User: What is the target?

Expert: It is the ferredoxin component of 3-phenylpropionate/trans-cinnamate dioxygenase from Marinagarivorans, possibly just one domain of it.

User: Here are the sequences.

Target: MAFYALAKTNELTEGFKRSIKLPSIAVLIFVHENELYIIEDRCPHMDIPLVTGTLEASGDEGAIRCRAHGIAFNLATGKAEGMWADTLNCLNAFVPVYRDYTVGIDIDDADEDRE

Starting minibinder, 94 residues: QNLLNRANRITATLLIRDERQADRLLRRVVRRAFRRRGLDALPDAERRVDRLVEEGRSQVINALRRAGAPVVFNFRIDFTDRGANGYRDVRLQQ

The two are predicted to dock like this:
Amino acid sequence: MAFYALAKTNELTEGFKRSIKLPSIAVLIFVHENELYIIEDRCPHMDIPLVTGTLEASGDEGAIRCRAHGIAFNLATGKAEGMWADTLNCLNAFVPVYRDYTVGIDIDDADEDRE
Amino acid sequence: QNLLNRANRITATLLIRDERQADRLLRRVVRRAFRRRGLDALPDAERRVDRLVEEGRSQVINALRRAGAPVVFNFRIDFTDRGANGYRDVRLQQ
């Protein structure tokens, strides 16, 4: 288990969005409608970075739309919207960890478990 | 498969600047969690939503006093089954 800092709390304003490359994955941290989200920066359809996508409302939930093929994913469930829900994997989401002035994630990397 | 068999744990992280915002954002997330579990149609759904919002609001107020604003508030609901309504007690965890 390793902690990766992604942002400082004073950076977290509406519209904040940042992609960070970690050793095994890229993560996208962003603020949408006063909620912080951390997901893998990879669209389940064709692995296109989601950082280039568009944040949208989805009822009282949010969605992120991949730029390449216009597939939207619900931010509360991670599921693709519409007919794609049965075909595509969900977004890979992470629980934010608050630590002093930083927000990040804990990742259980199998290579790091050897410690 | 019915909505009552969805995941037992729902999480959200809220960026909260004051007590009024806390009520609005907590209520939004708790209602969303109940809807995703299909629990919003049950007779006591709003009573349970109100209880969870009040519990969460108390935790947020304490965090605002301790750390100042804005607060990054990790919000977790664990769903449990209980009684004739087919779900367990729901509680907040930070």
């Amino acid at each position: 288990m390793a902690f990766y800092a992604l942002a400082k709390t004073n950076e977290l304003t509406e519209g904040f969005k940042r992609s960070i490359k970690l050793p095994s994955i890229a993560v996208l941290i962003f603020v949408h409608e006063n909620e912080l989200y951390i997901i893998e920066d990879r669209c389940p359809h064709m692995d296109i970075p989601l950082v280039t996508g568009t944040l949208e409302a989805s009822g009282d939930e949010g969605a992120i739309r991949c730029r390449a093929h216009g597939i939207a994913f619900n931010l509360a469930t991670g599921k693709a919207e519409g007919m794609w829900a049965d075909t595509l994997n969900c977004l890979n989401a992470f629980v934010p960890v608050y630590r002093d002035y930083t927000v990040g994630i804990d990742i259980d990397d199998a290579d790091e478990d050897r410690e | 498969q019915n909505l009552l068999n969805r995941a037992n744990r729902i999480t959200a992280t809220l960026l909260i600047r004051d007590e009024r915002q806390a009520d609005r954002l907590l209520r939004r997330v708790v209602r969303r969690a109940f809807r995703r579990r299909g629990l919003d149609a049950l007779p006591d759904a709003e009573r349970r939503v109100d209880r969870l919002v009040e519990e969460g609001r108390s935790q947020v107020i304490n965090a605002l006093r301790r750390a100042g604003a804005p607060v990054v508030f990790n919000f977790r609901i664990d769903f449990t089954d209980r009684g004739a309504n087919g779900y367990r007690d729901v509680r907040l965890q930070q």

Where does the binder sit?

Expert: Its first strand pairs with the target's backbone at N34 and L36, while its first helix faces an acidic patch formed by the target's E33, E35, D60 and E61. All structures and outcomes here are computational predictions, and none has been measured.

User: Taking that design as the baseline, what does R28Q do? The binder's R28, in the first helix, forms a salt bridge with the target's E35, lies against E33 and hydrogen-bonds to its backbone.

Expert: The modelled interaction gets much weaker, and the mutant has no reliable docking position. Glutamine can hydrogen-bond, but it is shorter and neutral, so arginine's reach and charge probably matter here.

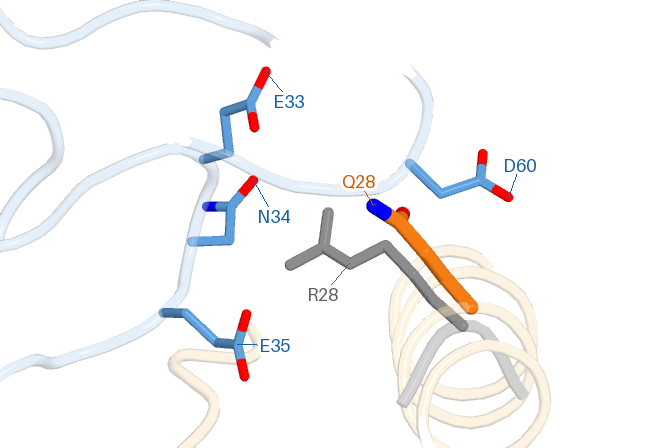
R28Q near the target's E33, E35 and D60, with the old side chain gray, the new one orange and target residues blue. In every panel, a dashed line is a polar contact in that particular model; the text follows the consensus of the predictions, so the two can differ.

User: What about L15K+R36D? L15, in the binder's first strand, touches the target's L12 and V31 and pairs with the N34 backbone. R36, in the first helix, rests on the target's T77.

Expert: The modelled interaction weakens sharply, leaving the binder's placement uncertain. Lysine brings charge to a hydrophobic contact and aspartate brings negative charge toward an acidic surface, so either could be responsible.

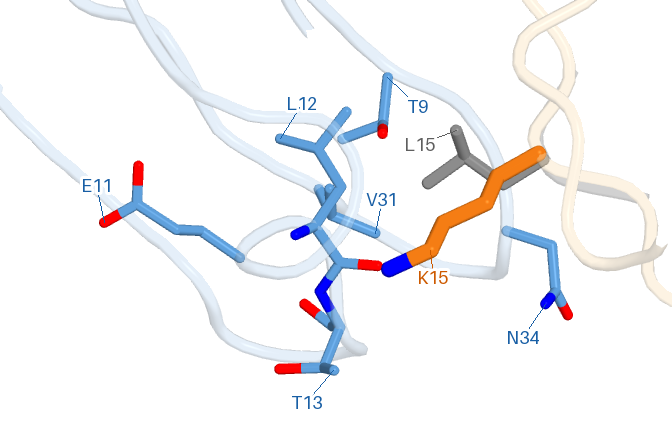
L15K, overlaid on the earlier pose, near the target's L12, V31 and N34.

User: And R32L? This helix arginine forms a salt bridge with the target's E35 and leans on E61.

Expert: The modelled interaction gets far weaker, and no convincing complex emerges. Leucine suits a helix but cannot complement the surrounding carboxylates, which likely explains the loss.

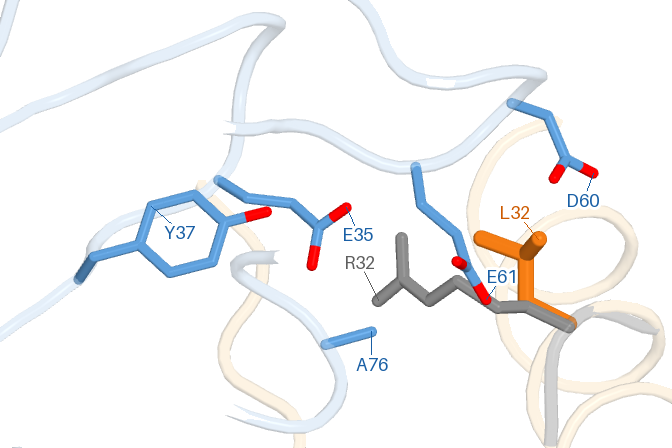
R32L, overlaid on the earlier pose, near the target's E35, D60 and E61.

User: L25, in the same helix, lies against the target's N34. How does L25T fare?

Expert: It gives a much weaker modelled interaction. Threonine hydrogen-bonds to N34, and the binder's Q21, V72 and N74 pick up contacts, so the contacts alone don't explain the drop. A small, beta-branched residue may support the helix and its packing less well than leucine.

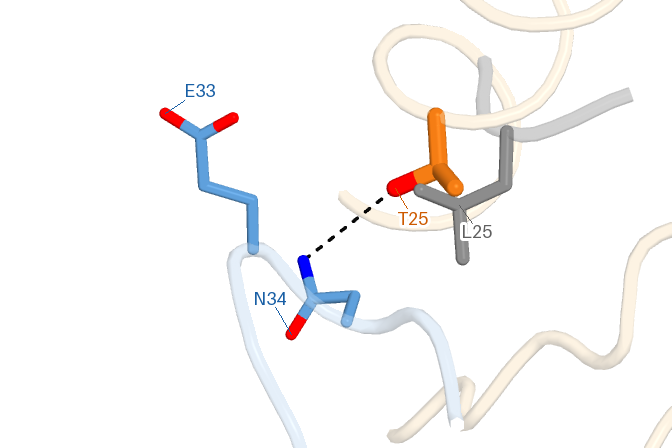
L25T beside the target's E33 and N34.

User: How about L14N+N74Y? L14, in the binder's first strand, touches the target's E35, and N74, in its second strand, hydrogen-bonds to the backbone of the target's P96.

Expert: The modelled interaction becomes much weaker, with no dependable pose. Asparagine may destabilize the pairing strand, or tyrosine may crowd the site of the old hydrogen bond. The two effects can't be separated.

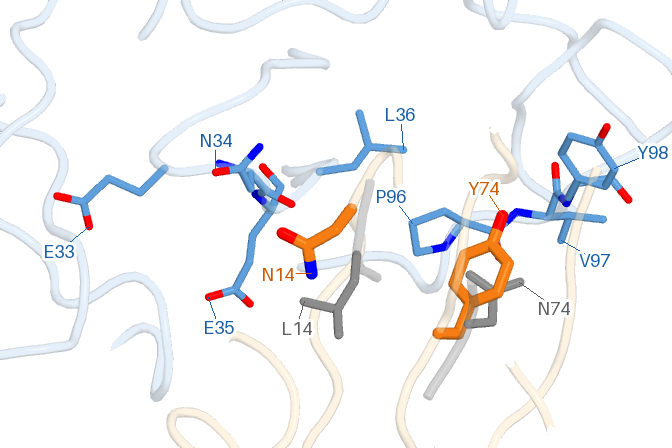
L14N+N74Y, overlaid on the earlier pose, near the target's E35, P96 and Y98.

User: V72, in the second strand, only grazes the target's T9 and Y98. What happens with V72F?

Expert: The modelled interaction is about the same. The ring settles against the target's T9, L12 and Y98, and the binder's L3 and L4 gain contacts, but its L15 shifts from the target's L12 and V31 to T13. These changes may cancel out. The starting design remains the baseline.

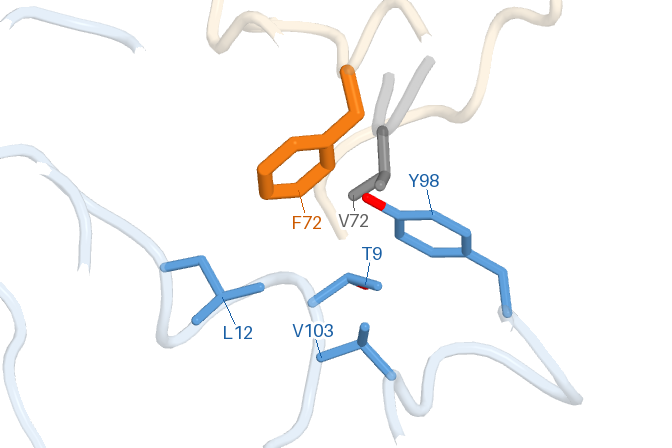
V72F near the target's T9, L12 and Y98.

User: What about L4Y+R57L? Neither L4, in the binder's N-terminal loop, nor R57, in its second helix, keeps a contact with the target.

Expert: The modelled interaction gets stronger, and this mutant becomes the baseline. Tyrosine lies across the target's L75, A76, T77, G78, L91 and A93 and hydrogen-bonds to the L75 backbone. The binder's N2 also engages the target's L91 to A93, while L57 stays off the interface. A docked N-terminal loop may help, but neither substitution can be credited alone.

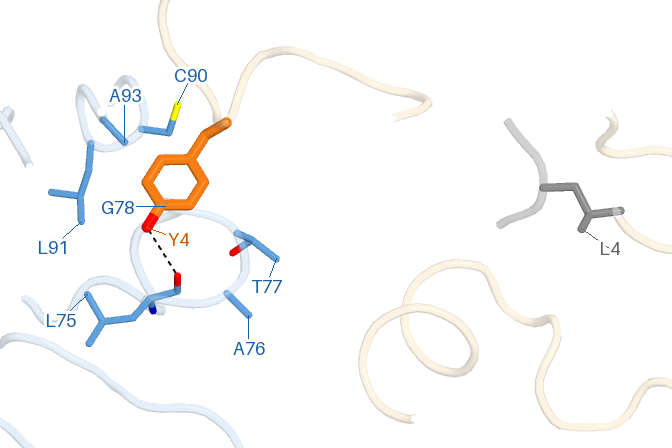
L4Y, with the old binder overlaid on the new pose, near the target's L75, T77, L91 and A93.

User: And L3M+L15Y? The binder's L3 touches the target's A93 and V95 and bonds to the A93 backbone. L15 touches the target's L12, V31 and L36 and pairs with N34.

Expert: The modelled interaction weakens. Methionine reproduces the L3 contacts. Tyrosine stays paired with N34 but trades the hydrophobic trio for the target's T13, and the binder's R36 loses a salt bridge it makes with the target's E61 in the baseline. The ring may fit poorly, though its effect isn't isolated.

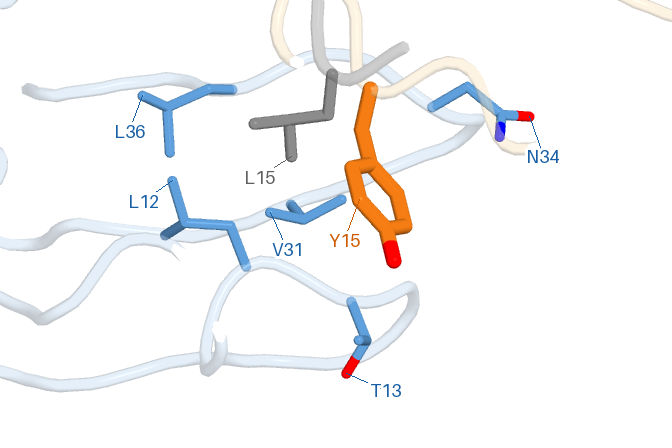
L15Y near the target's L12, T13, V31 and L36.

User: What does L15N+L25V do? L15 has those same contacts, and L25 rests on the target's N34.

Expert: It makes the modelled interaction far weaker, and the pose is unresolved. Asparagine gives up hydrophobic surface, while valine, like threonine, is short and beta-branched. Both could contribute.

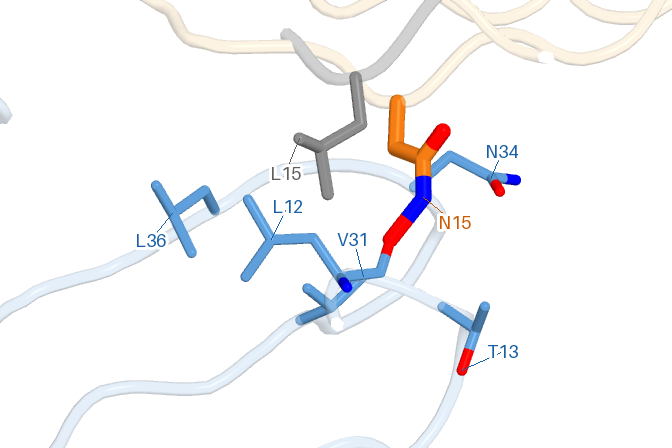
L15N near the target's L12, V31 and L36.

User: The binder's N2 hydrogen-bonds to the backbone of the target's L91 and A93 and touches N92. What about N2G?

Expert: The modelled interaction hardly changes, so the baseline stays. Glycine loses those contacts and the binder's L3 loses its backbone bond, while R32 gains a bond to the target's D60 backbone. Bonds from an exposed terminus may be worth little, since water competes for them.

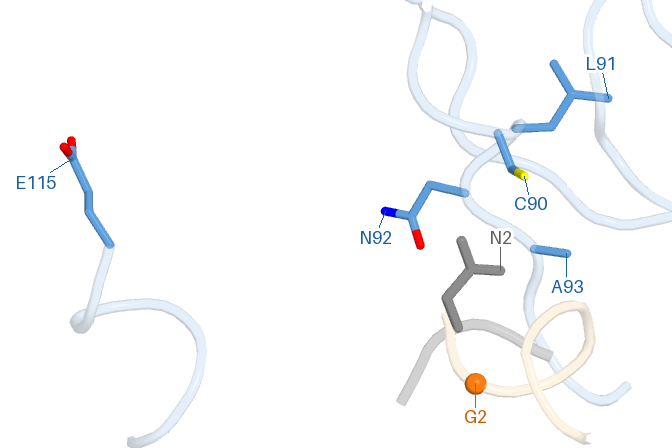
N2G near the target's L91, N92 and A93.

User: How does L25I+P70L fare? L25 touches the target's N34, and P70, in a binder loop, has no lasting contact.

Expert: The modelled interaction is weaker. Isoleucine still touches N34, and L70 only brushes the target's T9, so the contacts offer little explanation. Beta-branching in the helix or a loop loosened by losing proline could be the cost.

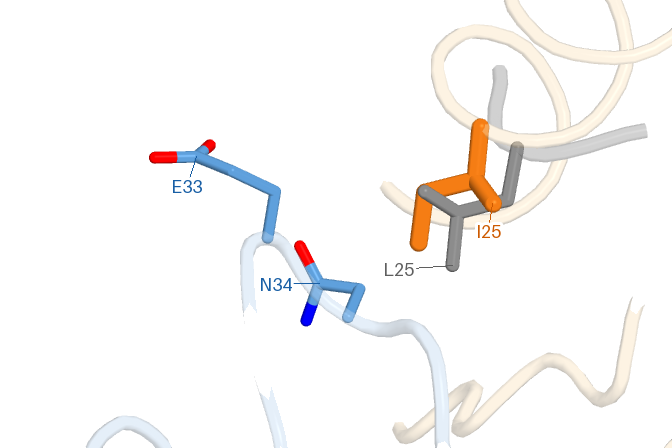
L25I beside the target's E33 and N34.

User: And R36D by itself? In this baseline, R36 forms a salt bridge with the target's E61 and touches T77.

Expert: The modelled interaction gets weaker, though the binder still docks. Aspartate sits close to E61, probably turning attraction into repulsion. The larger loss with L15K+R36D hints that lysine added harm, although the baseline differs.

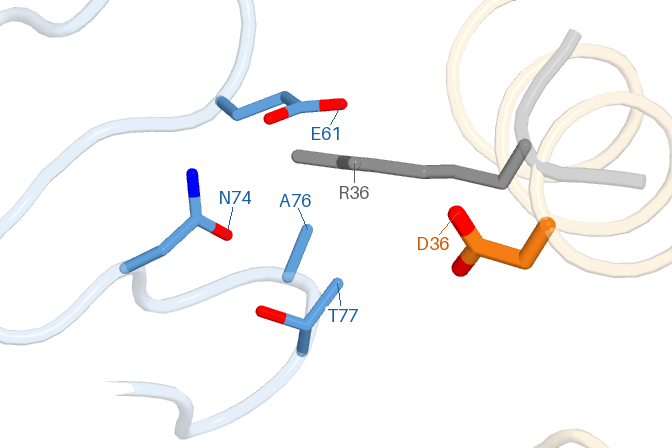
R36D near the target's E61 and T77.

User: What about R32H+P70E? R32 pairs with the target's E35 and touches E61, while P70 has no regular partner.

Expert: A much weaker modelled interaction results, without a trustworthy pose. Histidine is short and mostly neutral, so it probably cannot replace the salt bridge. That fits R32L, though P70E may contribute.

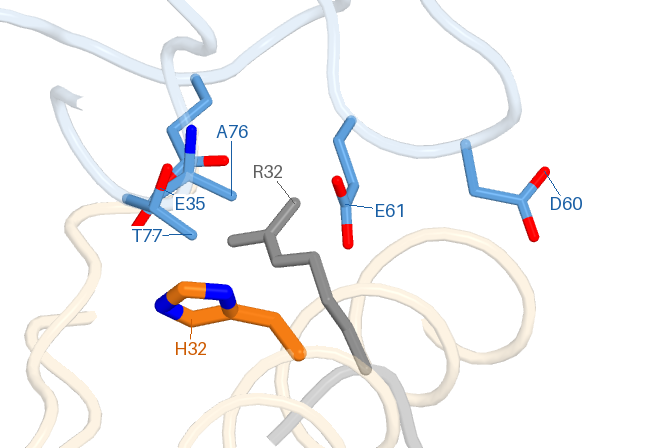
R32H near the target's E35, D60 and E61.

User: And L25T+A67F? L25 lies on the target's N34, and A67, in the binder's second helix, just skims the target's Y101.

Expert: The modelled interaction weakens greatly. Neither new side chain holds a contact, and the binder's Q21 hydrogen-bonds to N34 instead. L25T alone causes a large loss in the starting design, so it may suffice here too.

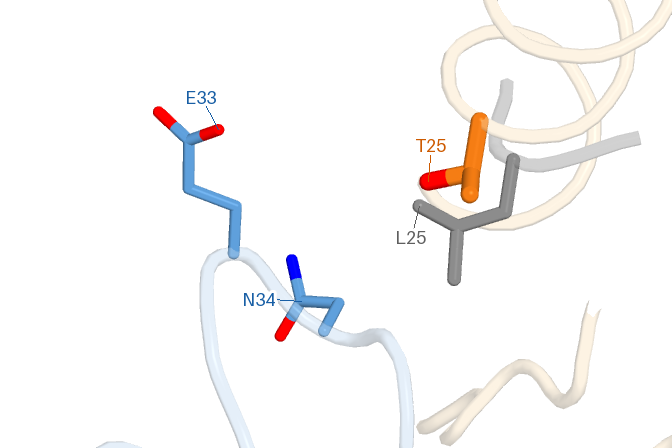
L25T beside the target's E33 and N34.

User: What happens with Y4L+T13D? The binder's Y4 covers the target's L75 to G78, L91 and A93, with a bond to the L75 backbone. The binder's T13, in the first strand, pairs with the target's L36 and touches L36 and P96.

Expert: The modelled interaction holds roughly steady, and the baseline is kept. Leucine touches only A76 and A93, and the binder's N2 and L3 lose contacts. Aspartate keeps the backbone pairing and hydrogen-bonds to the target's Y98. The changes may offset each other, or neither may matter much.

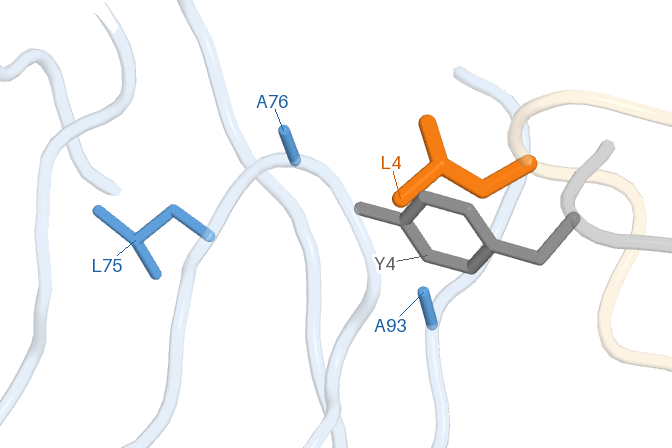
Y4L, with the old binder overlaid on the new pose, near the target's L75, A76 and A93.

User: The binder's V72 now rests on the target's T9 and Y98. What does V72L do?

Expert: The modelled interaction strengthens, making this mutant the baseline. Leucine touches the target's T9 and L12, while the binder's L15 moves from L12 and V31 to the target's T13 and adds a hydrogen bond to N34. Phenylalanine causes a similar shift without a gain in the starting design, so leucine's benefit may come from its shape more than from added bulk.

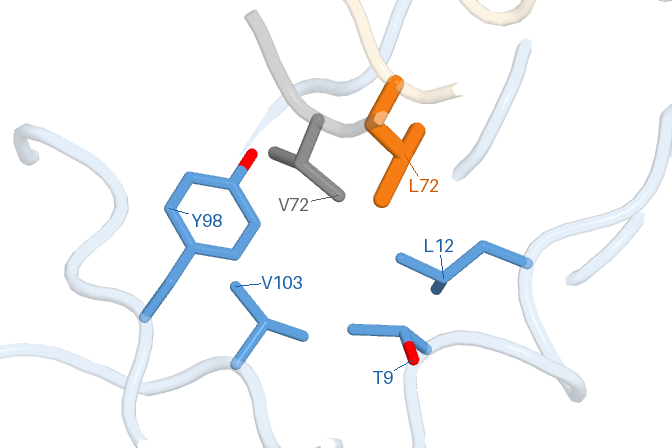
V72L near the target's T9, L12 and Y98.

User: How about R6N+R32Y? R6, in the N-terminal loop, grazes the target's V95. R32 forms its salt bridge with the target's E35 and touches E61 and A76.

Expert: The modelled interaction gets far weaker, and the binder finds no well-defined position. R6N could play a part, but leucine, histidine and tyrosine at position 32 all accompany this outcome, which points to the missing positive charge.

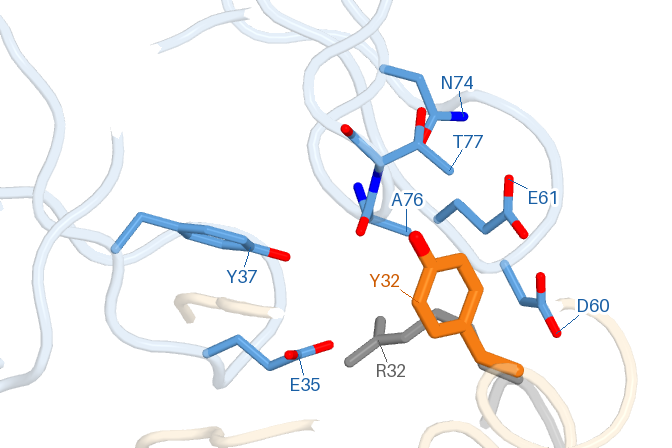
R32Y, overlaid on the earlier pose, near the target's E35, E61 and A76.

User: And Y4L+A67L? Y4 still spans the target's L75 to G78, L91 and A93 and bonds to the L75 backbone. A67 has no persistent contact.

Expert: The modelled interaction gets stronger, and both substitutions enter the baseline. Leucine covers the same patch without tyrosine's hydrogen bond. The binder's N5 and R32 gain bonds to the target's backbone at T77 and D60 respectively, while N2 and L3 lose theirs to A93. L67 stays clear of the target and might stabilize the binder, but the contacts don't establish the cause.

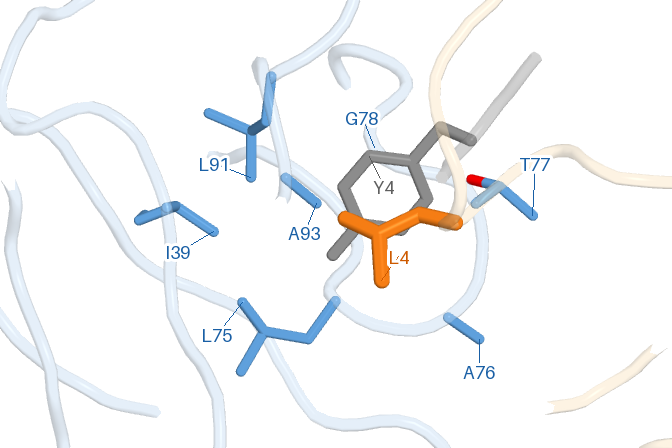
Y4L near the target's L75, T77, L91 and A93.

User: Which design is best overall?

Expert: That latest baseline, which has a confidently predicted interface and a much stronger modelled interaction than the start. It carries R57L+A67L+V72L, with position 4 back at leucine. Only V72L shows a gain in isolation, and the other two make no steady contact with the target.

Final sequence: QNLLNRANRITATLLIRDERQADRLLRRVVRRAFRRRGLDALPDAERRVDRLVEEGLSQVINALRRLGAPVLFNFRIDFTDRGANGYRDVRLQQ

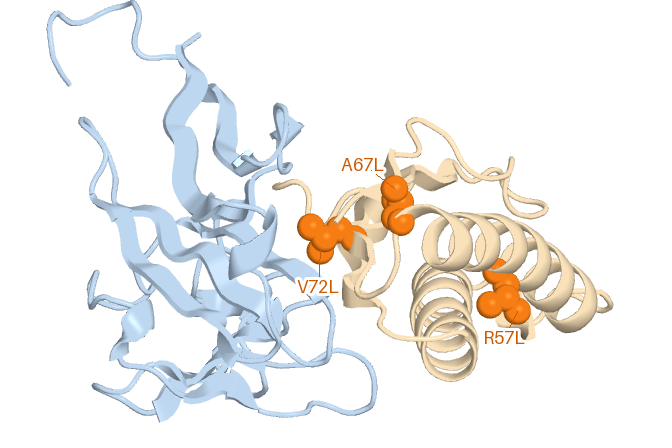
The final complex, with the target pale blue, the binder pale orange and side chains that differ from the start as orange spheres.

User: What does this target want from a binder?

Expert: The predictions favor long, positive side chains facing its acidic patch. The binder's R28 and R32 both pair with the target's E35, and each is highly sensitive to replacement. R36 supports them at E61, while R35, never varied, pairs with D60 and E61.

They also favor backbone pairing from binder positions 13 and 15 to the target's L36 and N34. Leucine is preferred at binder position 25, against N34, and at 72, against T9 and L12. It also looks safest at 15, though that position only changes alongside others. At position 4, either leucine or tyrosine can cover the target's patch around L75 and A93, and the hydrogen bonds from the binder's N2 appear dispensable.

The predictions argue against neutral replacements for R28 or R32, negative charge at 36 and threonine at 25. More tentatively, they disfavor other beta-branched residues at 25 and polar or aromatic ones at 15.